The site on this beta-hydroxyacyl-ACP dehydratase from Planctomycetota poses a mixed chemical problem. Nonpolar side chains and exposed backbone, spread over helices, strands and loops, lie among both acidic and basic groups, so a binder has to cover greasy surface while accommodating charges of either sign.

The target sequence, which may be one domain of the protein, is: MSIDAIIDPATIDTEQVVFGPEEIRRRNFQRNDMELLHRIVHFDPENSTIAGVHEVKDDAFWTSGHFPDRPLLPGVLMIETAGQLCSFYYGEASGNEDDIVGFAACENVRFKGIVEPGNELLMVGEMIALRSRLAKFSAQGYVNGERVFEGTIVGMKI

The starting design, a 63-residue minibinder, is: SDYLEINGKRYLLGVDDDTDIKFVVADKDEELEKEIKKRYPNVKATERPADDGRTYVRYEIKN

Here is the predicted structure of the unmutated complex.
Amino acid sequence: MSIDAIIDPATIDTEQVVFGPEEIRRRNFQRNDMELLHRIVHFDPENSTIAGVHEVKDDAFWTSGHFPDRPLLPGVLMIETAGQLCSFYYGEASGNEDDIVGFAACENVRFKGIVEPGNELLMVGEMIALRSRLAKFSAQGYVNGERVFEGTIVGMKI
Amino acid sequence: SDYLEINGKRYLLGVDDDTDIKFVVADKDEELEKEIKKRYPNVKATERPADDGRTYVRYEIKN
């Protein structure tokens, strides 16, 4: 039984840039090869939803090793992409520019499809709770409109 | 989860226990801002322009 979509991915314009890389770097501390979130394409604070794009490149750091002759995006990097989206929402909502947001937990994570170089991974999220030092965030990832990832991210400022 | 309800609409209420600040982010909306300022006269509103030309507002409500 599928979990209902947070947002119908067909309604999201993935070419829109709500926040570009500079704004992402202002909130998130990942740099260089760890910058997995390339643009925010949807931001709706009234419904507590956000979406961002990870452009899956054929020269990414993992392609030579995961796996030789068959580059496939590691599932843990889908989790990391969701975490960067959660962290961005937290920083934008709180106004905090100094805190690093790390993982406290991942819950009910399912990998539902393969992601390859040349794909555009759309990560859609809903912020469920912003409390103290915790952010609880539901995330669903899509490639070409098909769900490839879902899970709950619990972020914690360090 | 905590929410702030204004004019029949619910907004996710964030809480920073380290600073005792509560916060809400919303689209810039004159009627919303008027009601928030009426209810919380000392609220701090910070406008956040986005790269697509829209403006969001963060409202900080101190305990």

All structures and binding outcomes here are computed, not measured. Each mutant is made from, and compared with, the best design so far, called the template.

The first mutant combines L12→F and A26→Y. Binder L12, in strand 2, rests against target S48, M127 and L130, while binder A26, in strand 4, grazes target P45. The predicted verdict is greatly reduced binding. No reliable complex emerges. One or both rings may be too bulky, but their effects cannot be separated.

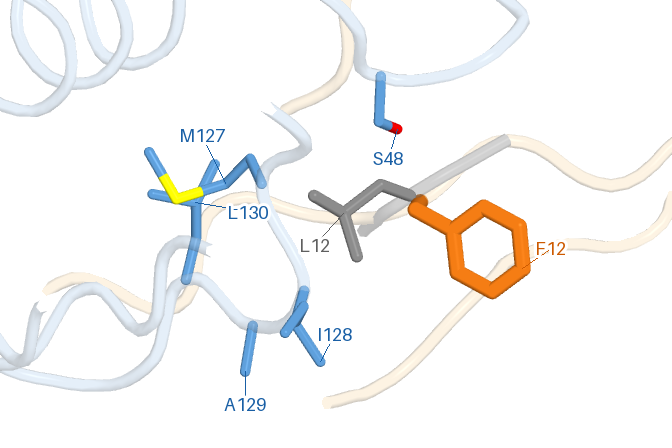
L12→F laid onto the template's pose, with the old side chain gray, the new one orange, and target S48 and M127 to L130 blue. Dashes in these pictures mark polar contacts in a single prediction; only those that persist from model to model count as bonds in the text.

R10→N replaces a strand 2 arginine that only brushes target E46. In the model, it appears to improve binding, and the mutant becomes the template. The asparagine is just as peripheral, so local contacts do not explain the gain. Elsewhere, binder D17 acquires a salt bridge to target R131 and binder R48 settles against target E92, which may contribute.

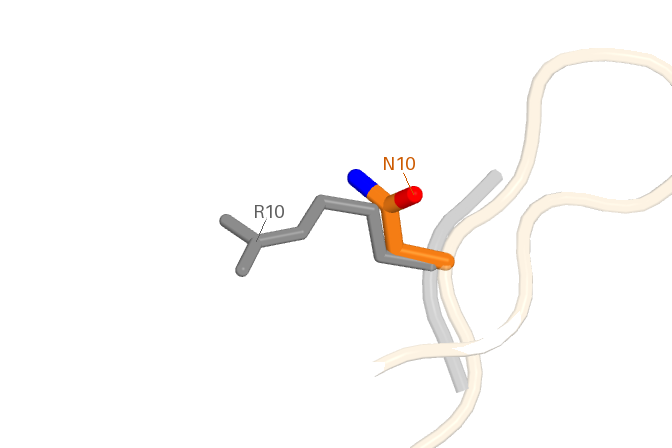
R10→N, with no target residue near enough to be drawn.

R48→K alters a strand 5 arginine that lies against target F19 and forms salt bridges with target E23 and E92. The computed consequence for complex formation is a large loss. Lysine keeps none of these contacts, yet remains near the like charge of target R27. Positive charge alone seems insufficient without arginine's reach and broad guanidinium group.

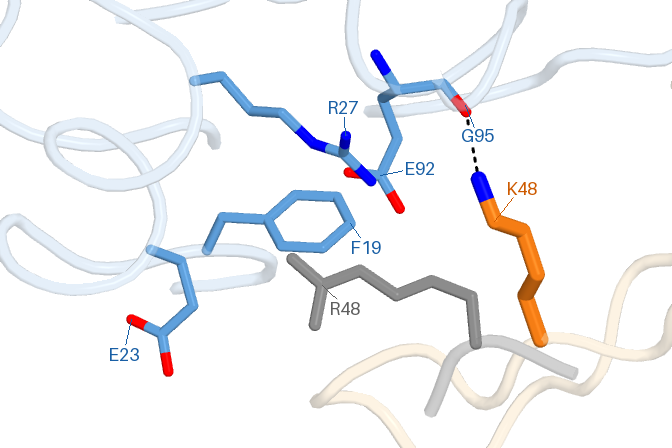
R48→K beside target F19, E23, R27 and E92.

D16→H changes a strand 3 aspartate at the fringe of target S132 and K157. If it is applied, binding is expected to go down. Histidine leans on target S94, while neighbouring binder D17 trades its salt bridge with target R131 for one with K157 and loses a backbone hydrogen bond to target S132. That rearrangement may cost more than the new packing returns.

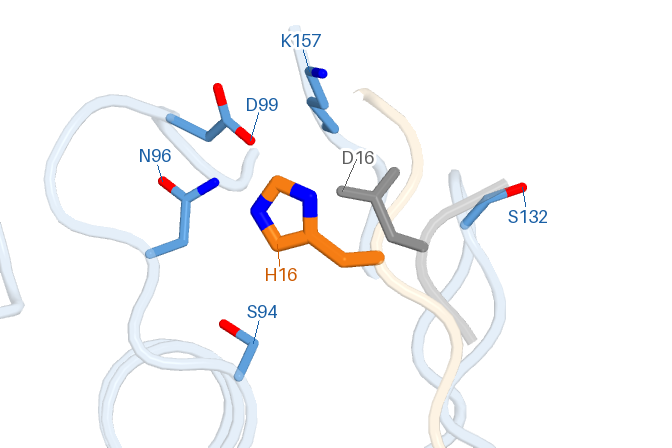
D16→H with target S94, S132 and K157.

G14→L and D17→Q come together. Binder G14, in strand 3, scarcely meets target L130, whereas loop residue D17 pairs with target R131 and hydrogen-bonds to target S132 and R133. The modelled verdict is sharply reduced binding, and the binder cannot be placed with confidence. Added bulk on the strand or lost charge in the loop could each be responsible.

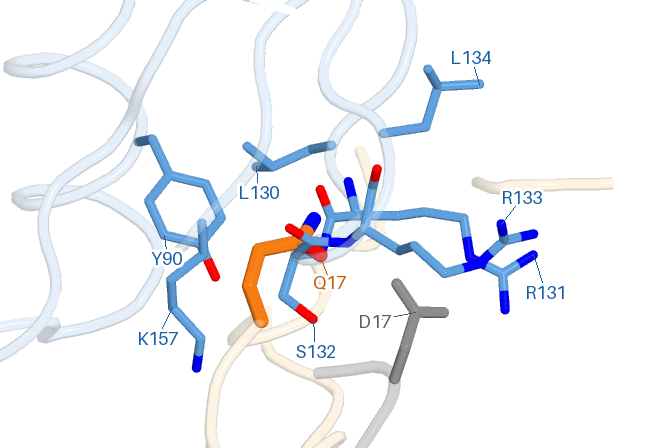
D17→Q laid onto the template's pose, near target R131, S132 and R133.

R58→N shortens a strand 6 side chain that lies across target A93, S94 and G95 at a helix end, near the like charge of target R27. It appears to impair predicted binding severely. No dependable pose is found, perhaps because asparagine is too short to cover the helix end.

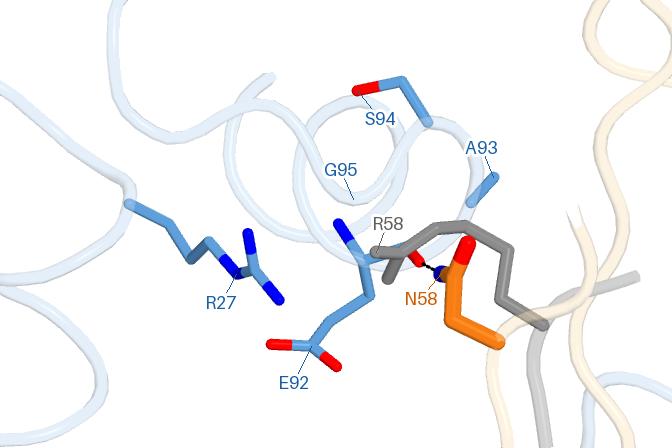
R58→N with target R27 and E92 to G95.

Another strand 6 mutant pairs Y56→V with R58→T. Binder Y56 contacts target F19, F43 and P45 and hydrogen-bonds to the F43 backbone, while binder R58 covers the helix end. The predicted result for the complex is a large loss, with no trustworthy binding mode. Two short, branched residues probably cannot span the same surface, though the share due to Y56→V is unknown.

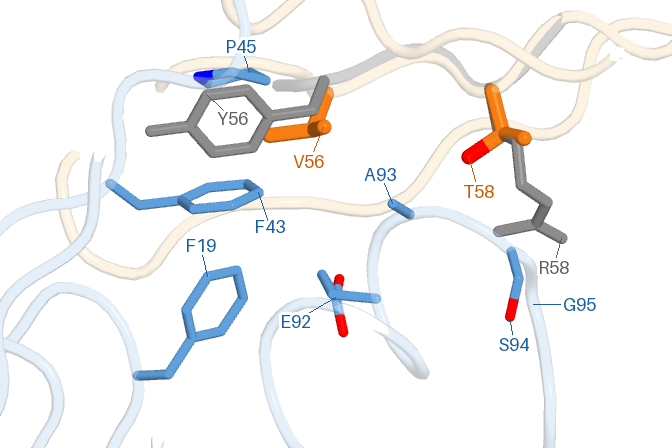
Y56→V and R58→T laid onto the template's pose, near target F19, F43, P45 and E92 to G95.

D27→A removes a strand 4 carboxylate that sits close to another, target E46. With this change, computed binding goes down. Alanine makes only glancing contact with target P45 and E46. Relieving a like-charge pair would ordinarily help, and the contacts do not explain the decline.

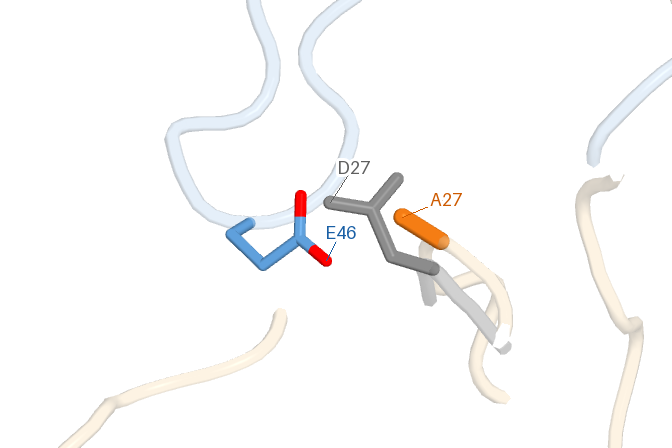
D27→A next to target E46.

V25→I and A50→L enlarge two nonpolar residues. Binder V25, in strand 4, touches target P45 and A93, and binder A50, in strand 5, touches target V18 and F19. The verdict is improved predicted binding, and both changes enter the template. Isoleucine additionally reaches target F43 and Y89, while leucine keeps alanine's partners. Fuller burial of nonpolar surface is the likely reason, but neither change can be credited alone.

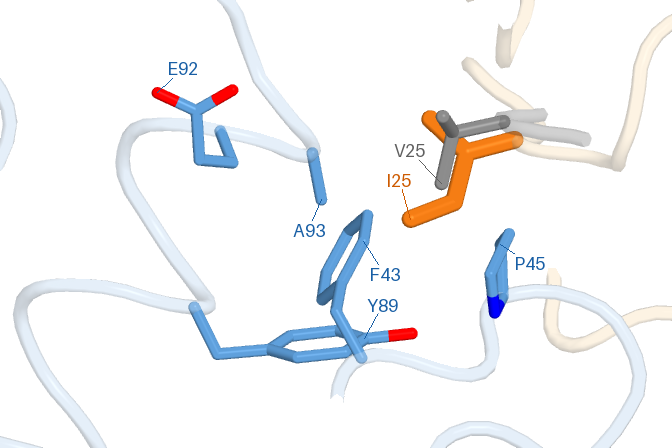
V25→I among target F43, P45, Y89 and A93.

D52→V is combined with R58→K. Binder D52, in a loop, skirts target Q16, V17 and V18, and binder R58 now adds a hydrogen bond to the target E92 backbone to its packing at the helix end. The pair appears to impair modelled binding greatly. Valine rests on target Q16, and lysine hydrogen-bonds to the backbone of target A93 and S94 but loses arginine's packing. That loss may matter, although the valine could also contribute.

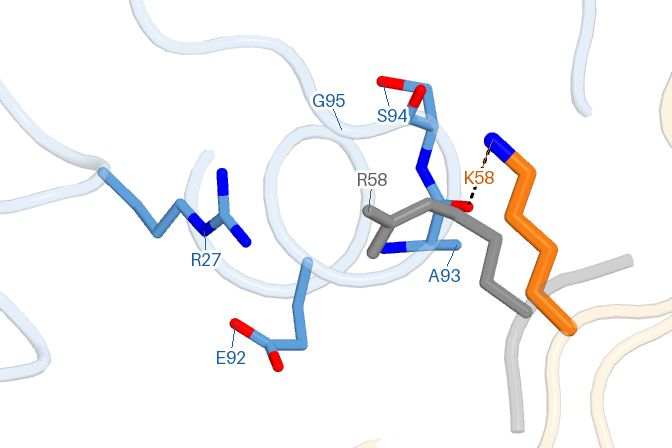
R58→K with target R27 and E92 to G95.

D18→Q neutralizes a loop residue that forms a salt bridge with target R133. Its predicted consequence for complex formation is a loss. Glutamine hardly engages target S132 and K157, and adjacent binder D17 gives up its bridge to target R131. This basic patch seems to prefer an acidic loop.

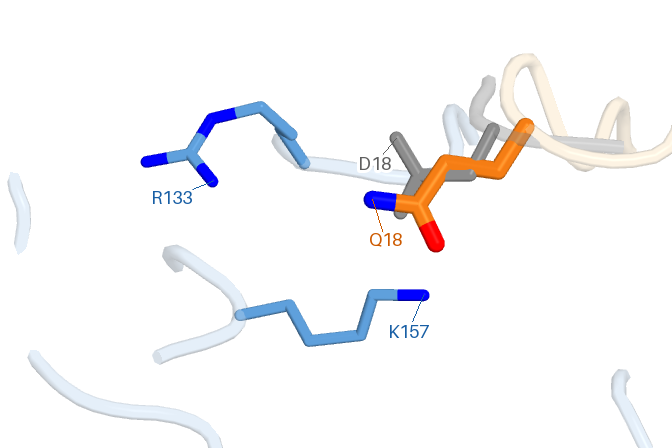
D18→Q near target R133 and K157.

I25→R puts a charge at the strand 4 position surrounded by target F43, P45, Y89 and A93. If it is made, binding is expected to fall steeply. The model finds no convincing complex, plausibly because a long, charged side chain is costly to bury among largely nonpolar neighbours.

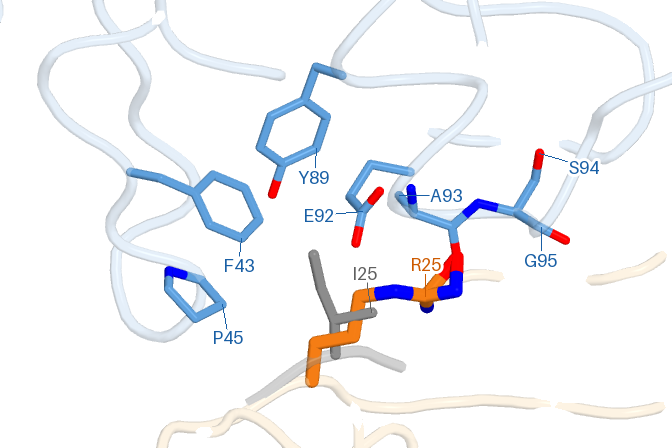
I25→R with target F43, P45, Y89 and A93.

D51→G strips the side chain from a loop residue that leans on target V18. The computed verdict is improved binding, and this mutant becomes the template. Glycine makes a backbone-to-backbone hydrogen bond with target V18, and binder D52 closes onto target Q16, although binder R48 loses its bridge to target E23. Glycine's conformational freedom may let the loop lie better along the target.

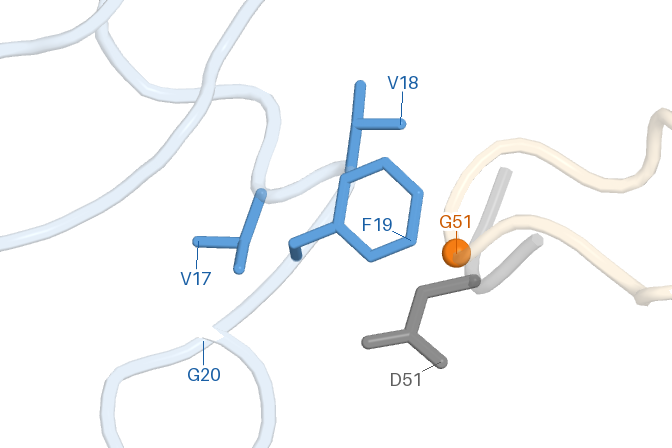
D51→G alongside target V17, V18, F19 and G20.

D27→R is paired with R48→K. Binder D27, near acidic target D44, now lies against target E46 and hydrogen-bonds to it through its own backbone, while binder R48 bridges to target E92. Together the changes appear to weaken predicted binding greatly. The new arginine keeps the contacts with target E46 but forms no salt bridge, and lysine again loses target E92. R48→K was damaging alone and may account for the result.

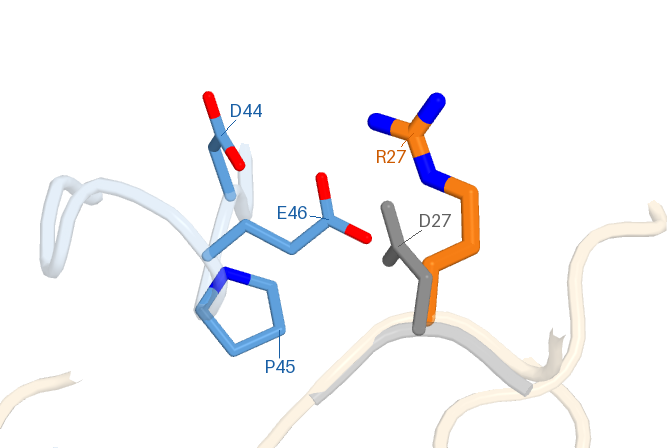
D27→R beside target D44, P45 and E46.

R48→I makes that strand 5 position nonpolar, replacing a charge that pairs with target E92 but lies near target R26 and R27. The modelled effect on complex formation is a loss. Isoleucine only grazes target E92, and binder V15 and D17 lose backbone hydrogen bonds to target S132. The salt bridge seems worth more than relief from the nearby positive charges.

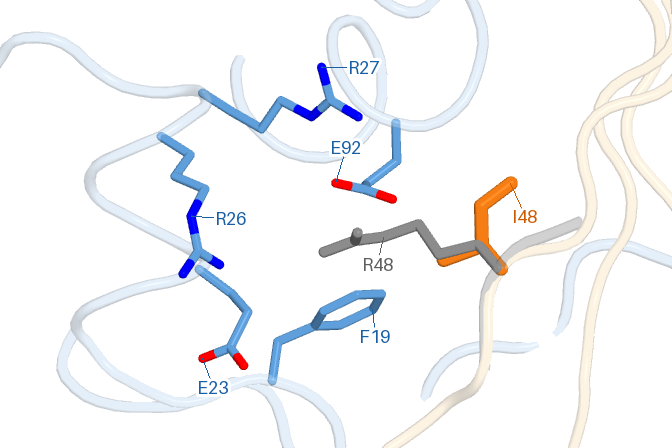
R48→I with target E23, R26, R27 and E92.

D27→F puts a ring in place of the strand 4 aspartate lying against target E46. If it is applied, binding is predicted to stay about flat, so the template keeps D27. Phenylalanine spreads over target D44, P45 and E46 and retains the backbone hydrogen bond. Its packing may make up for whatever aspartate supplies, as the smaller alanine did not on an earlier template.

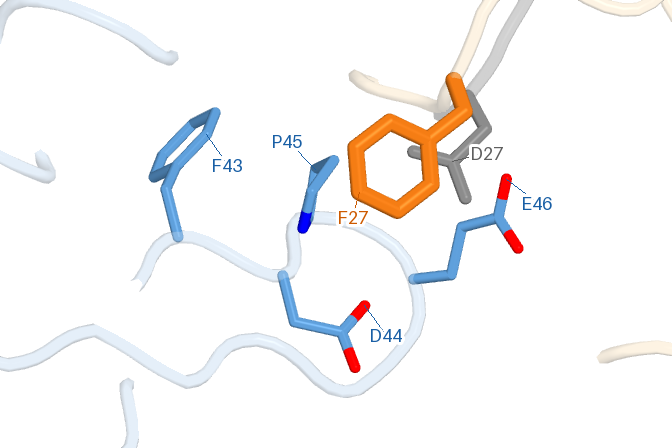
D27→F beside target F43, D44, P45 and E46.

G14→L, this time alone, adds a side chain where strand 3 just skims target L130. The predicted verdict is greatly reduced binding. Leucine contacts target Y90, A93, S94 and L130, but binder F23 loses target A93 and binder D17 loses target R133. The leucine probably acts as a wedge, gaining contacts at the expense of others.

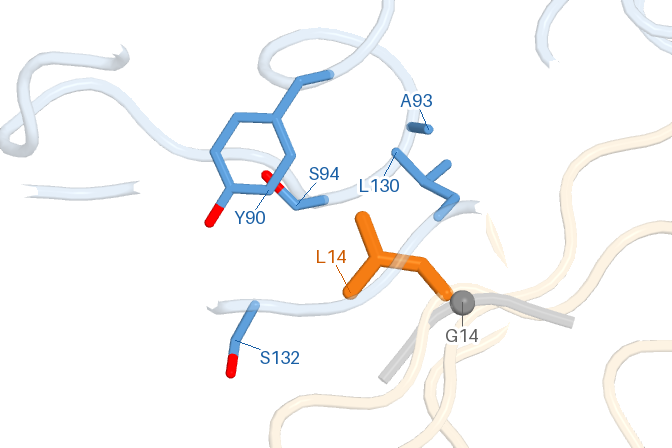
G14→L among target Y90, A93, S94 and L130.

The best design overall carries R10→N, V25→I, A50→L and D51→G. It is predicted to bind far better than the starting design, with a confidently modelled interface.

Its sequence is: SDYLEINGKNYLLGVDDDTDIKFVIADKDEELEKEIKKRYPNVKATERPLGDGRTYVRYEIKN

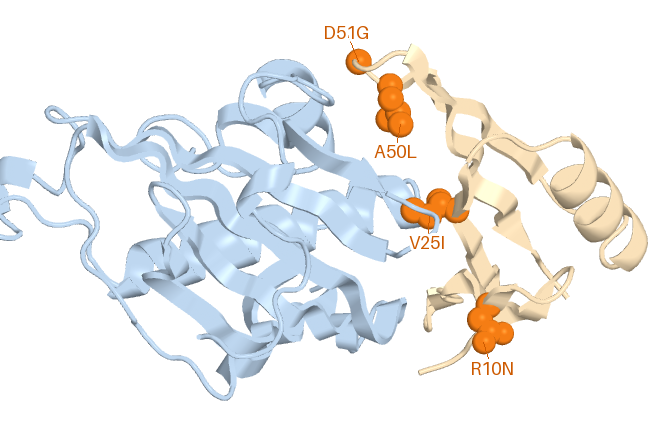
The whole final complex, with the target pale blue, the binder pale orange, and side chains that differ from the start as orange spheres.

The predictions favor a nonpolar centre: binder I25 against target F43, P45, Y89 and A93, binder L50 over target V18, F19 and F43, and binder L12 and F23 around target L130. Beside it, they favor arginine at binder position 48 to pair with target E92, and at 58 to cover the helix end, with binder Y56 retained against target F43 and E92. Toward the basic patch, binder V15 pairs its backbone with target L130 and S132, and acidic binder D17 and D18 meet target R131 and R133. Glycine is preferred at binder positions 14 and 51 and asparagine at 10, while 27 accepts aspartate or phenylalanine.

On the binder, the predictions argue against bulk at 14, histidine at 16, glutamine at 18, arginine at 25, alanine at 27, added rings at 12 and 26 together, and shorter substitutes for the arginines at 48 and 58.